The target is a rhodanese-like domain-containing protein from Flavobacteriales.

Target sequence, which may be one domain of the protein: MQTISPTELKAVINNSDIQIIDVREPYEFEDNNIGGINIPLDEVLNSVDKIDTNKKVIFCCQSGKRSSAIIMTLERKFKLENLHSLQGGVTAFIES

Starting minibinder sequence: LEPLREMIQMTKEIIALLKRLKAAKRRKGKLTGQKAENYDTMIEAVQMKHAETIRALAVAIANQ

Co-folded model of the target and the binder:
């Protein structure tokens, strides 16, 4: 499983070849976020068509743990590649 | 020695992840239908990754 640091993400965040997917609940996303789209964790597996496999996909949650679970699942069950977990989640990105 | 430490740390992180995922499922109460299946699918994937990490760790230890 691949990861991306907040520093690395900030360097490429305005690049059109990345996709940010926030797996937190809608109220968390509305409170603060770093962009991208919001797909709650328990809906991602039935929303795979929203994942752009031609891009570098960045999954994030509050601290990075929930995003790791969904990436492992997508890699094993759907054989998806180029999926990254944001180290430290939204919290680390905003504080960096 | 450094690769072995990294594998031990990875194992600890996967165990913690599995515990959080199971707790998250419990906090949502009695899930039914597709959402319950999605949690079970994620739990299974993390469990399989855990088993893979344990096997790799056992091999690494045997090669010490």
């Amino acid at each position: 499983m691949q990861t991306i640091s907040p520093t690395e993400l900030k360097a490429v965040i305005n690049n059109s070849d990345i996709q940010i997917i926030d797996v937190r609940e809608p109220y968390e996303f509305e409170d603060n976020n770093i962009g991208g789209i919001n797909i709650p964790l328990d809906e991602v597996l039935n929303s795979v068509d929203k994942i752009d496999t031609n891009k570098k996909v960045i999954f994030c949650c509050q601290s990075g743990k929930r995003s790791s679970a969904i990436i492992m699942t997508l890699e094993r069950k759907f054989k998806l590649e180029n999926l990254h977990s944001l180290q430290g989640g939204v919290t680390a990105f905003i504080e960096s | 020695l450094e690769p072995l430490r990294e594998m031990i740390q990875m194992t600890k992180e996967i165990i913690a992840l599995l515990k959080r995922l199971k707790a998250a499922k419990r906090r949502k109460g009695k899930l039914t239908g597709q959402k319950a299946e999605n949690y079970d699918t994620m739990i299974e994937a993390v469990q399989m990754k855990h088993a893979e990490t344990i096997r790799a760790l056992a091999v690494a230890i045997a090669n010490q």

Every structure and every effect on binding described here is a computational prediction, not a measurement.

## Round 1: Met42Leu

The starting design is the first template, the best design so far. Its Met42, on helix 2, rests against the target's Leu41, Ile70 and Thr73. Mutation to leucine gives a predicted loss and is not kept. Leucine retains all three partners and adds target Leu45, so the contacts do not explain the result; its branched shape may fit less comfortably.

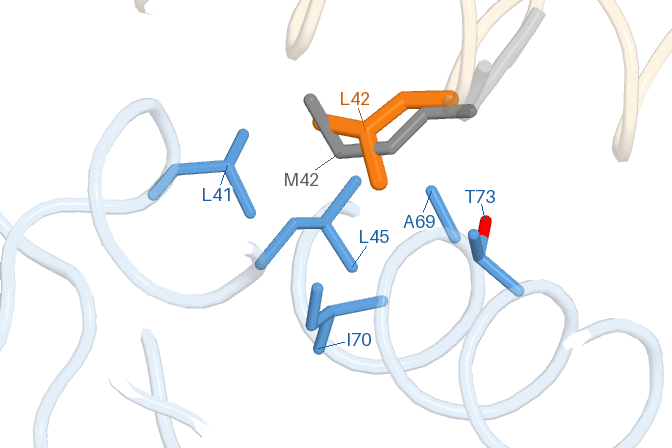
Met42Leu, with the old side chain in gray, the new one in orange, and target residues including Leu41, Ile70 and Thr73 in blue. These views use one predicted model apiece and draw its polar contacts as dashes; the text counts only contacts that most of the models share.

## Round 2: Met48Glu

Glutamate replaces binder Met48, which lies against target Arg76. Predicted binding is essentially unchanged, and the template stays. Glu48 forms salt bridges with target Arg76 and Lys77, but these may only repay the lost packing and the cost of stripping water from the charges.

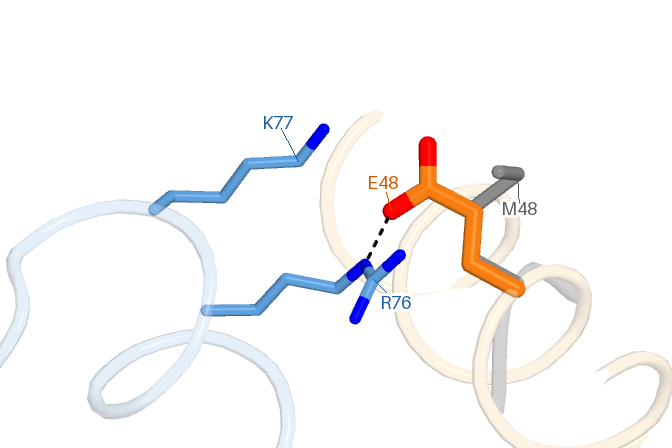
Met48Glu beside target Arg76 and Lys77.

## Round 3: Tyr39Lys

Binder Tyr39, which leans on target Asp42 from helix 2, becomes lysine. The mutation is predicted to destabilize the complex severely and is discarded. No reliable binding pose emerges, which suggests that an opposite charge near the aspartate cannot substitute for the ring's packing.

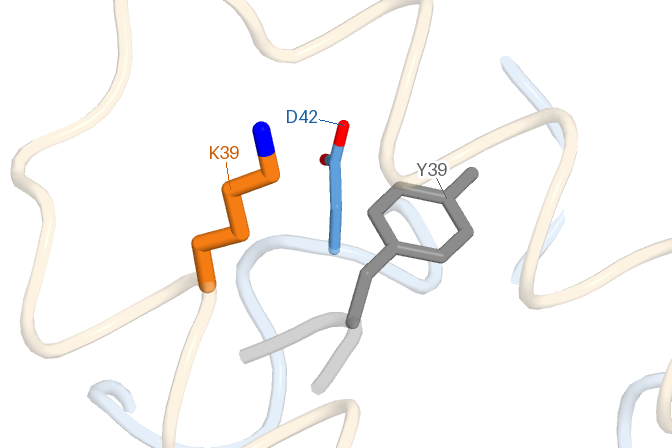
Tyr39Lys laid onto the template's pose, with target Asp42.

## Round 4: Ala45Arg

Arginine takes the place of binder Ala45, whose methyl group meets target Thr73. A large predicted loss follows, so alanine remains. The variant cannot be placed on the target with confidence, probably because helix 2 approaches too closely here to admit a long side chain.

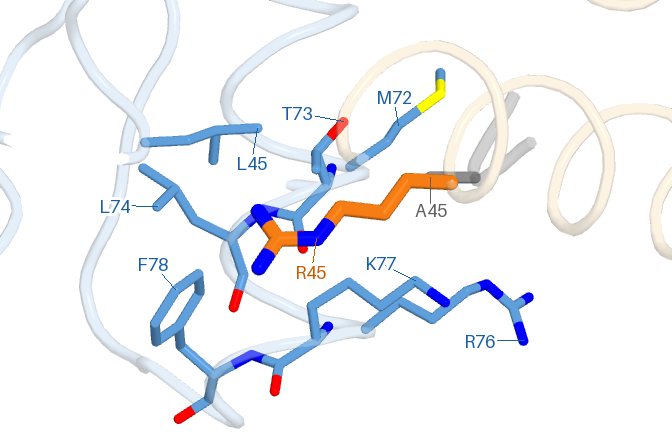
Ala45Arg laid onto the template's pose, near target Met72, Thr73, Arg76 and Lys77.

## Round 5: Asn38Leu

Binder Asn38 hydrogen-bonds to the target's Asn46 and Asp42 backbone, and also touches its Leu45. Leucine in this position is expected to hurt badly and is rejected. The bound arrangement becomes uncertain. Although similar in size, leucine has no polar group, and the missing hydrogen bonds are the likely cause.

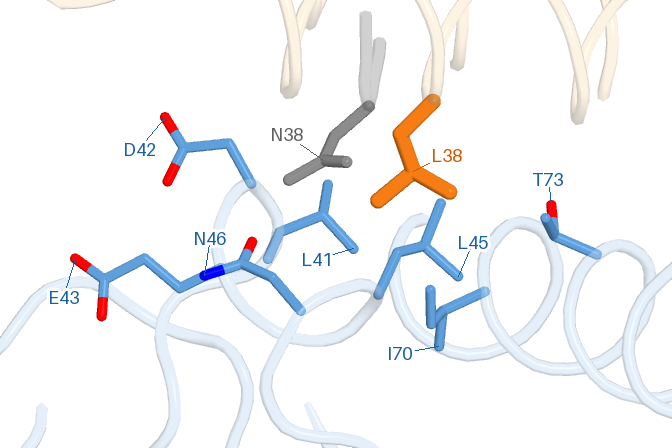
Asn38Leu overlaid on the template's pose, near target Asp42, Leu45 and Asn46.

## Round 6: Ala45Leu

Binder Ala45, in contact with target Thr73, is now mutated to leucine. The predicted loss is again large, and the template is unchanged. As with arginine, no convincing pose is found. Since a charged and a nonpolar replacement fare alike, size appears to be the constraint.

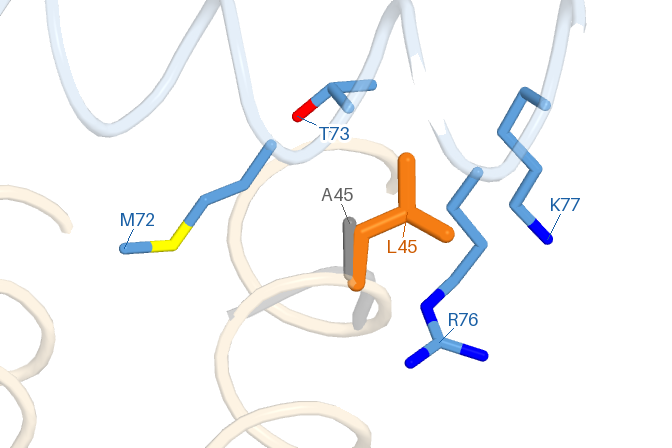
Ala45Leu overlaid on the template's pose, with target Met72, Thr73, Arg76 and Lys77.

## Round 7: Lys49Leu

Leucine replaces binder Lys49, which lies alongside target Met72. This is predicted to destabilize the complex greatly, so lysine stays. There is no dependable pose to explain why, but lysine's flexible stem may cover the methionine while its charge remains in water, which leucine cannot imitate.

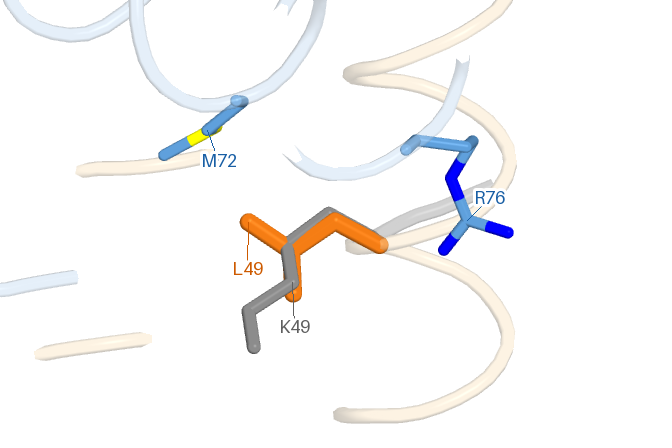
Lys49Leu laid onto the template's pose, with target Met72 and Arg76.

## Round 8: Arg20Glu

On helix 1, binder Arg20 only grazes target Lys65. Reversing its charge with glutamate brings a large predicted gain, and this variant becomes the template.

Glu20 settles against target Lys65 and Arg66 and forms a salt bridge with the latter. Elsewhere, binder Tyr39 gains contact with target Leu41, binder Leu17 leaves target Ala69, and binder Arg27 comes near the like charge of target Arg66. The benefit most likely comes from turning repulsion at this basic patch into attraction.

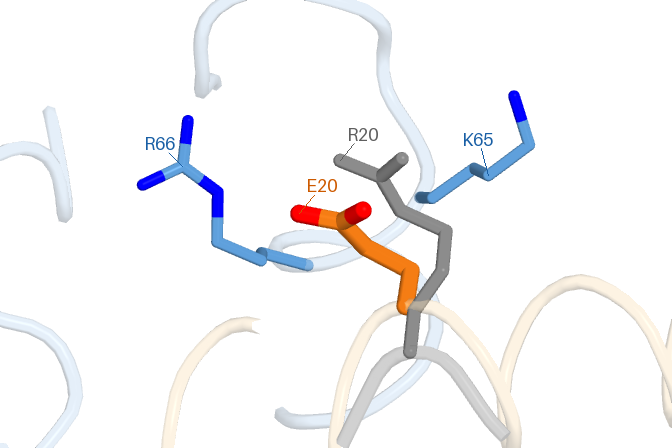
Arg20Glu with target Lys65 and Arg66.

## Round 9: Met42Thr

In the new template, Met42 still meets the target's Leu41, Ile70 and Thr73. Threonine here is expected to hurt severely and is not adopted. The variant has no well-defined pose, plausibly because a short, partly polar side chain leaves this largely hydrophobic site unfilled.

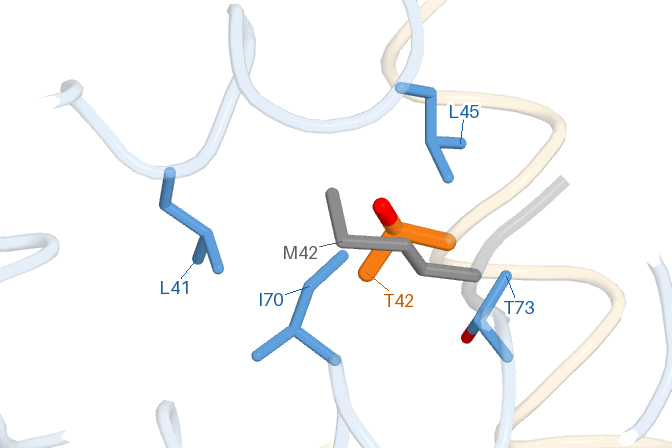
Met42Thr laid onto the template's pose, with target Leu41, Leu45, Ile70 and Thr73.

## Round 10: Glu52Arg

Binder Glu52, the salt-bridge partner of target Arg76, is changed to arginine. The result is a large predicted loss, and glutamate is retained. Arg52 pairs instead with target Glu25 and Asp42, while binder Lys35 loses its packing against target Glu43. These new partners belong to another part of the site, suggesting that repulsion from Arg76 displaces the binder.

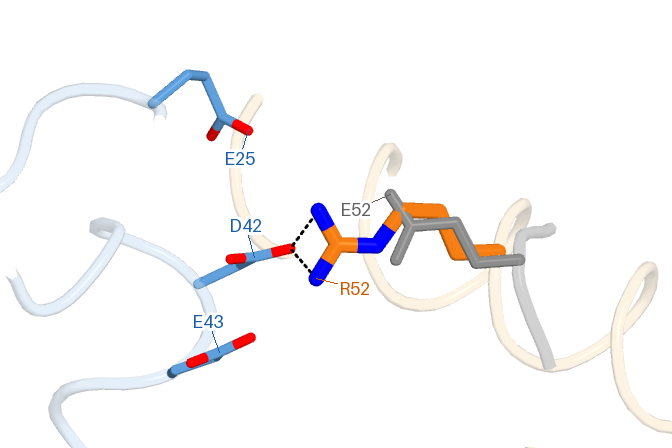
Glu52Arg with target Glu25, Asp42 and Glu43, the old binder laid onto the new pose.

## Round 11: Met42Gln

Glutamine replaces binder Met42 amid target Leu41, Ile70 and Thr73. It is predicted to destabilize the complex sharply and is dropped. No trustworthy pose results. Glutamine has roughly methionine's reach, so its polar amide is probably what this site tolerates poorly.

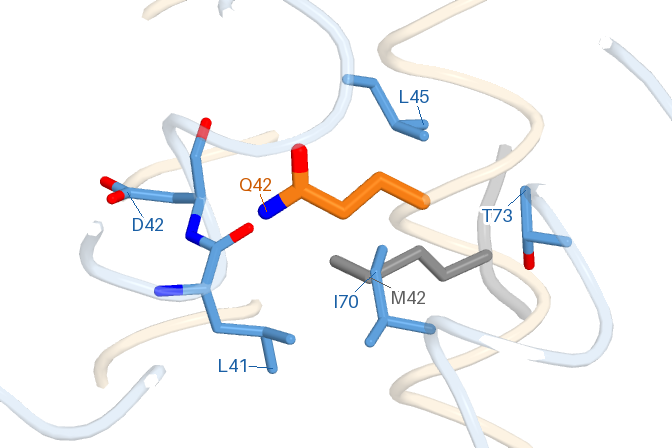
Met42Gln among target residues including Leu41, Ile70 and Thr73.

## Round 12: Lys28Arg

Binder Lys28, on helix 1, forms salt bridges with target Glu25 and Asp42. Exchanging it for arginine produces a large predicted loss, leaving the template as it is. The binder's placement becomes uncertain even though the charge is preserved. The cause is unclear, although the broader guanidinium group may fit poorly.

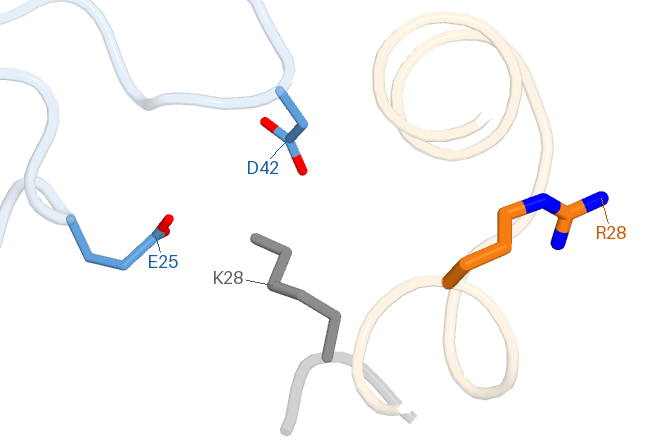
Lys28Arg overlaid on the template's pose, with target Glu25 and Asp42.

## Round 13: Gln34Thr

Early in helix 2, binder Gln34 touches target Asn46. Its mutation to threonine is predicted to be about neutral and is not carried forward. Thr34 scarcely reaches the asparagine, which implies that this contact contributes little.

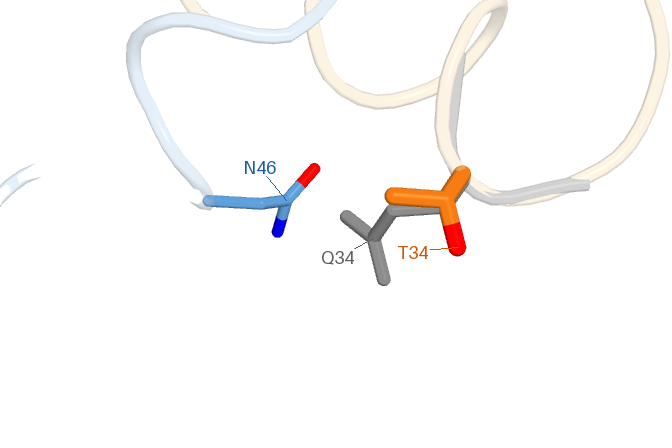
Gln34Thr beside target Asn46.

## Round 14: Glu20Asp

Binder Glu20, which contacts target Lys65 and pairs with target Arg66, is shortened to aspartate. The mutation is expected to hurt, so glutamate stays. Asp20 still touches Lys65 but loses Arg66, salt bridge included. Negative charge apparently needs sufficient reach to deliver its full benefit.

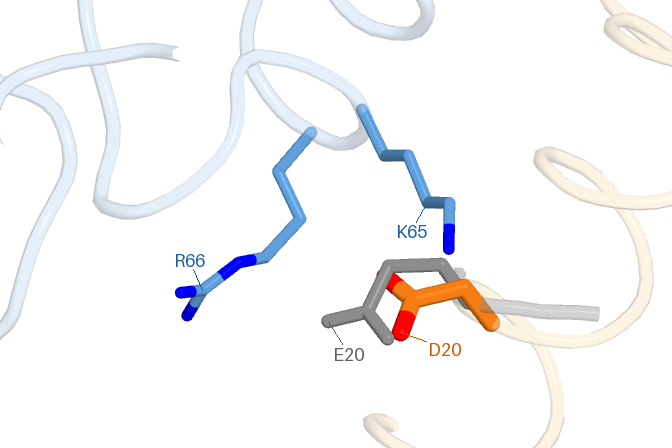
Glu20Asp with target Lys65 and Arg66.

## Round 15: Met42Phe

Phenylalanine is substituted for binder Met42, against target Leu41, Ile70 and Thr73. The predicted loss is large, and methionine is kept. No reliable pose is obtained. Hydrophobicity alone seems insufficient, the rigid ring probably being too bulky for a site that suits a slender, flexible chain.

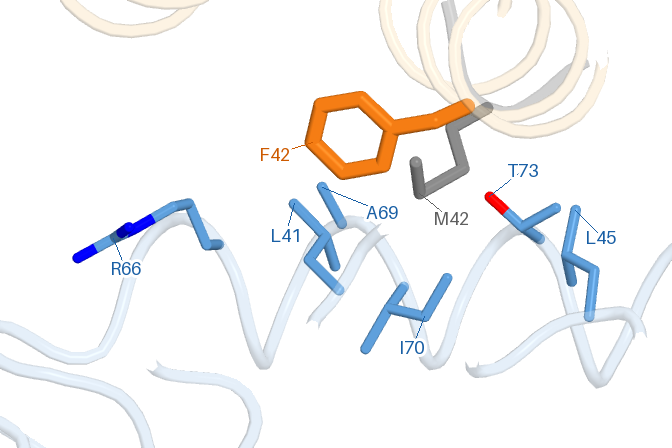
Met42Phe laid onto the template's pose, near target Leu41, Leu45, Ile70 and Thr73.

## Round 16: Gly33Pro

Binder Gly33, at the start of helix 2, has no lasting contact with the target. Proline in its place is predicted to stabilize the complex and joins Glu20 in the template.

Pro33 makes no steady contact either, but the contacts of helix 1 change. Binder Thr11 and Ile14 now meet target Met72 and Ala69, respectively, and binder Glu13 forms a salt bridge with target Lys65. Binder Leu17 gives up target Ser68 and Met72, and binder Glu20 no longer rests on Lys65. Proline is well tolerated at the start of a helix, and it may stiffen the backbone there and adjust how helix 1 is presented.

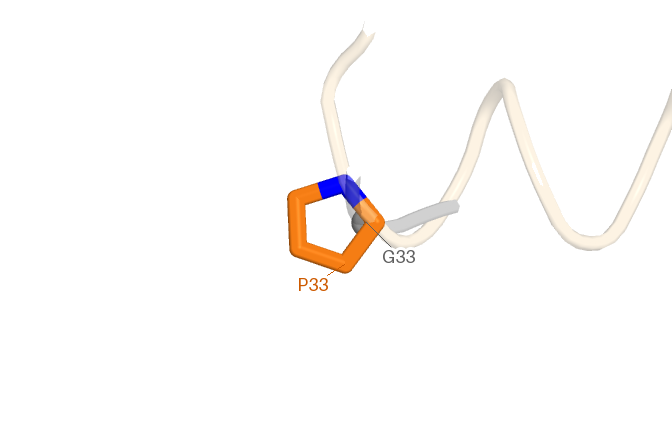
Gly33Pro, with no target residue close enough to be drawn.

## Round 17: Met10Leu

Leucine replaces binder Met10, a helix 1 residue that just brushes target Met1, Ser68 and Met72. This gives a predicted loss and is set aside. Leu10 has no persistent target contact, and the contact changes of the previous round are reversed. Methionine may therefore act indirectly, by supporting the position of helix 1.

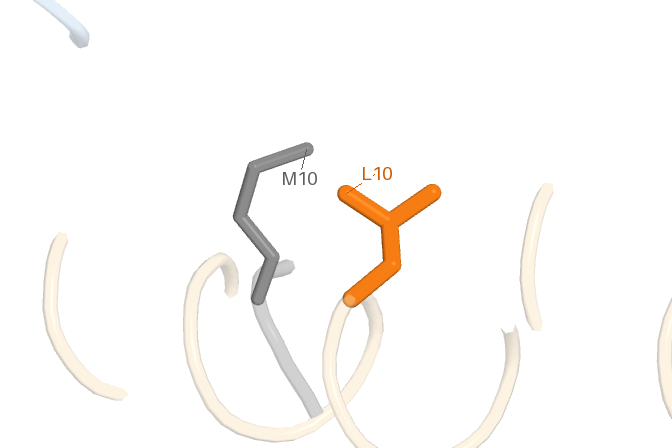
Met10Leu, with the old binder laid onto the new pose and no target residue near enough to be drawn.

## The final design and what the target favors

The best design carries Arg20Glu and Gly33Pro. It shows a large predicted gain over the start, and its interface is modelled with confidence.

Final sequence: LEPLREMIQMTKEIIALLKELKAAKRRKGKLTPQKAENYDTMIEAVQMKHAETIRALAVAIANQ

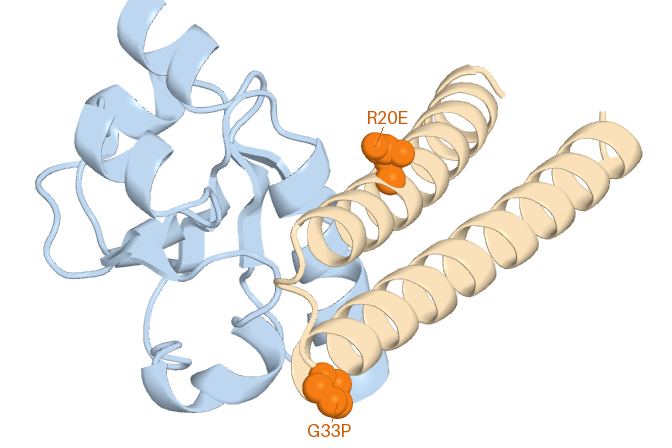
The final complex, with the target in pale blue, the binder in pale orange, and the Arg20Glu and Gly33Pro side chains as orange spheres.

The predictions favor a closely fitted helix 2 at the center of the interface. On the binder, this means methionine at 42 against target Leu41, Ile70 and Thr73, and a small residue at 45 facing Thr73. It also means a hydrogen-bonding asparagine at 38, tyrosine at 39 beside target Asp42, and lysine at 49 along target Met72. Binder positions 34 and 48 each tolerate the one replacement tried.

Around this center, the predictions favor complementary charges of suitable length: glutamate at binder position 20 near target Lys65 and Arg66, and at 52 opposite target Arg76. Lysine is preferred to arginine at 28, although in the final model binder Lys25 takes over the salt bridges to target Glu25 and Asp42. Proline at 33 and methionine at 10 appear to help position helix 1.

The changes to avoid, according to these predictions, are added bulk at binder position 45, polar, branched or aromatic replacements at 42, removal of the hydrogen bonds at 38 or the ring at 39, and positive charge at 20 or 52.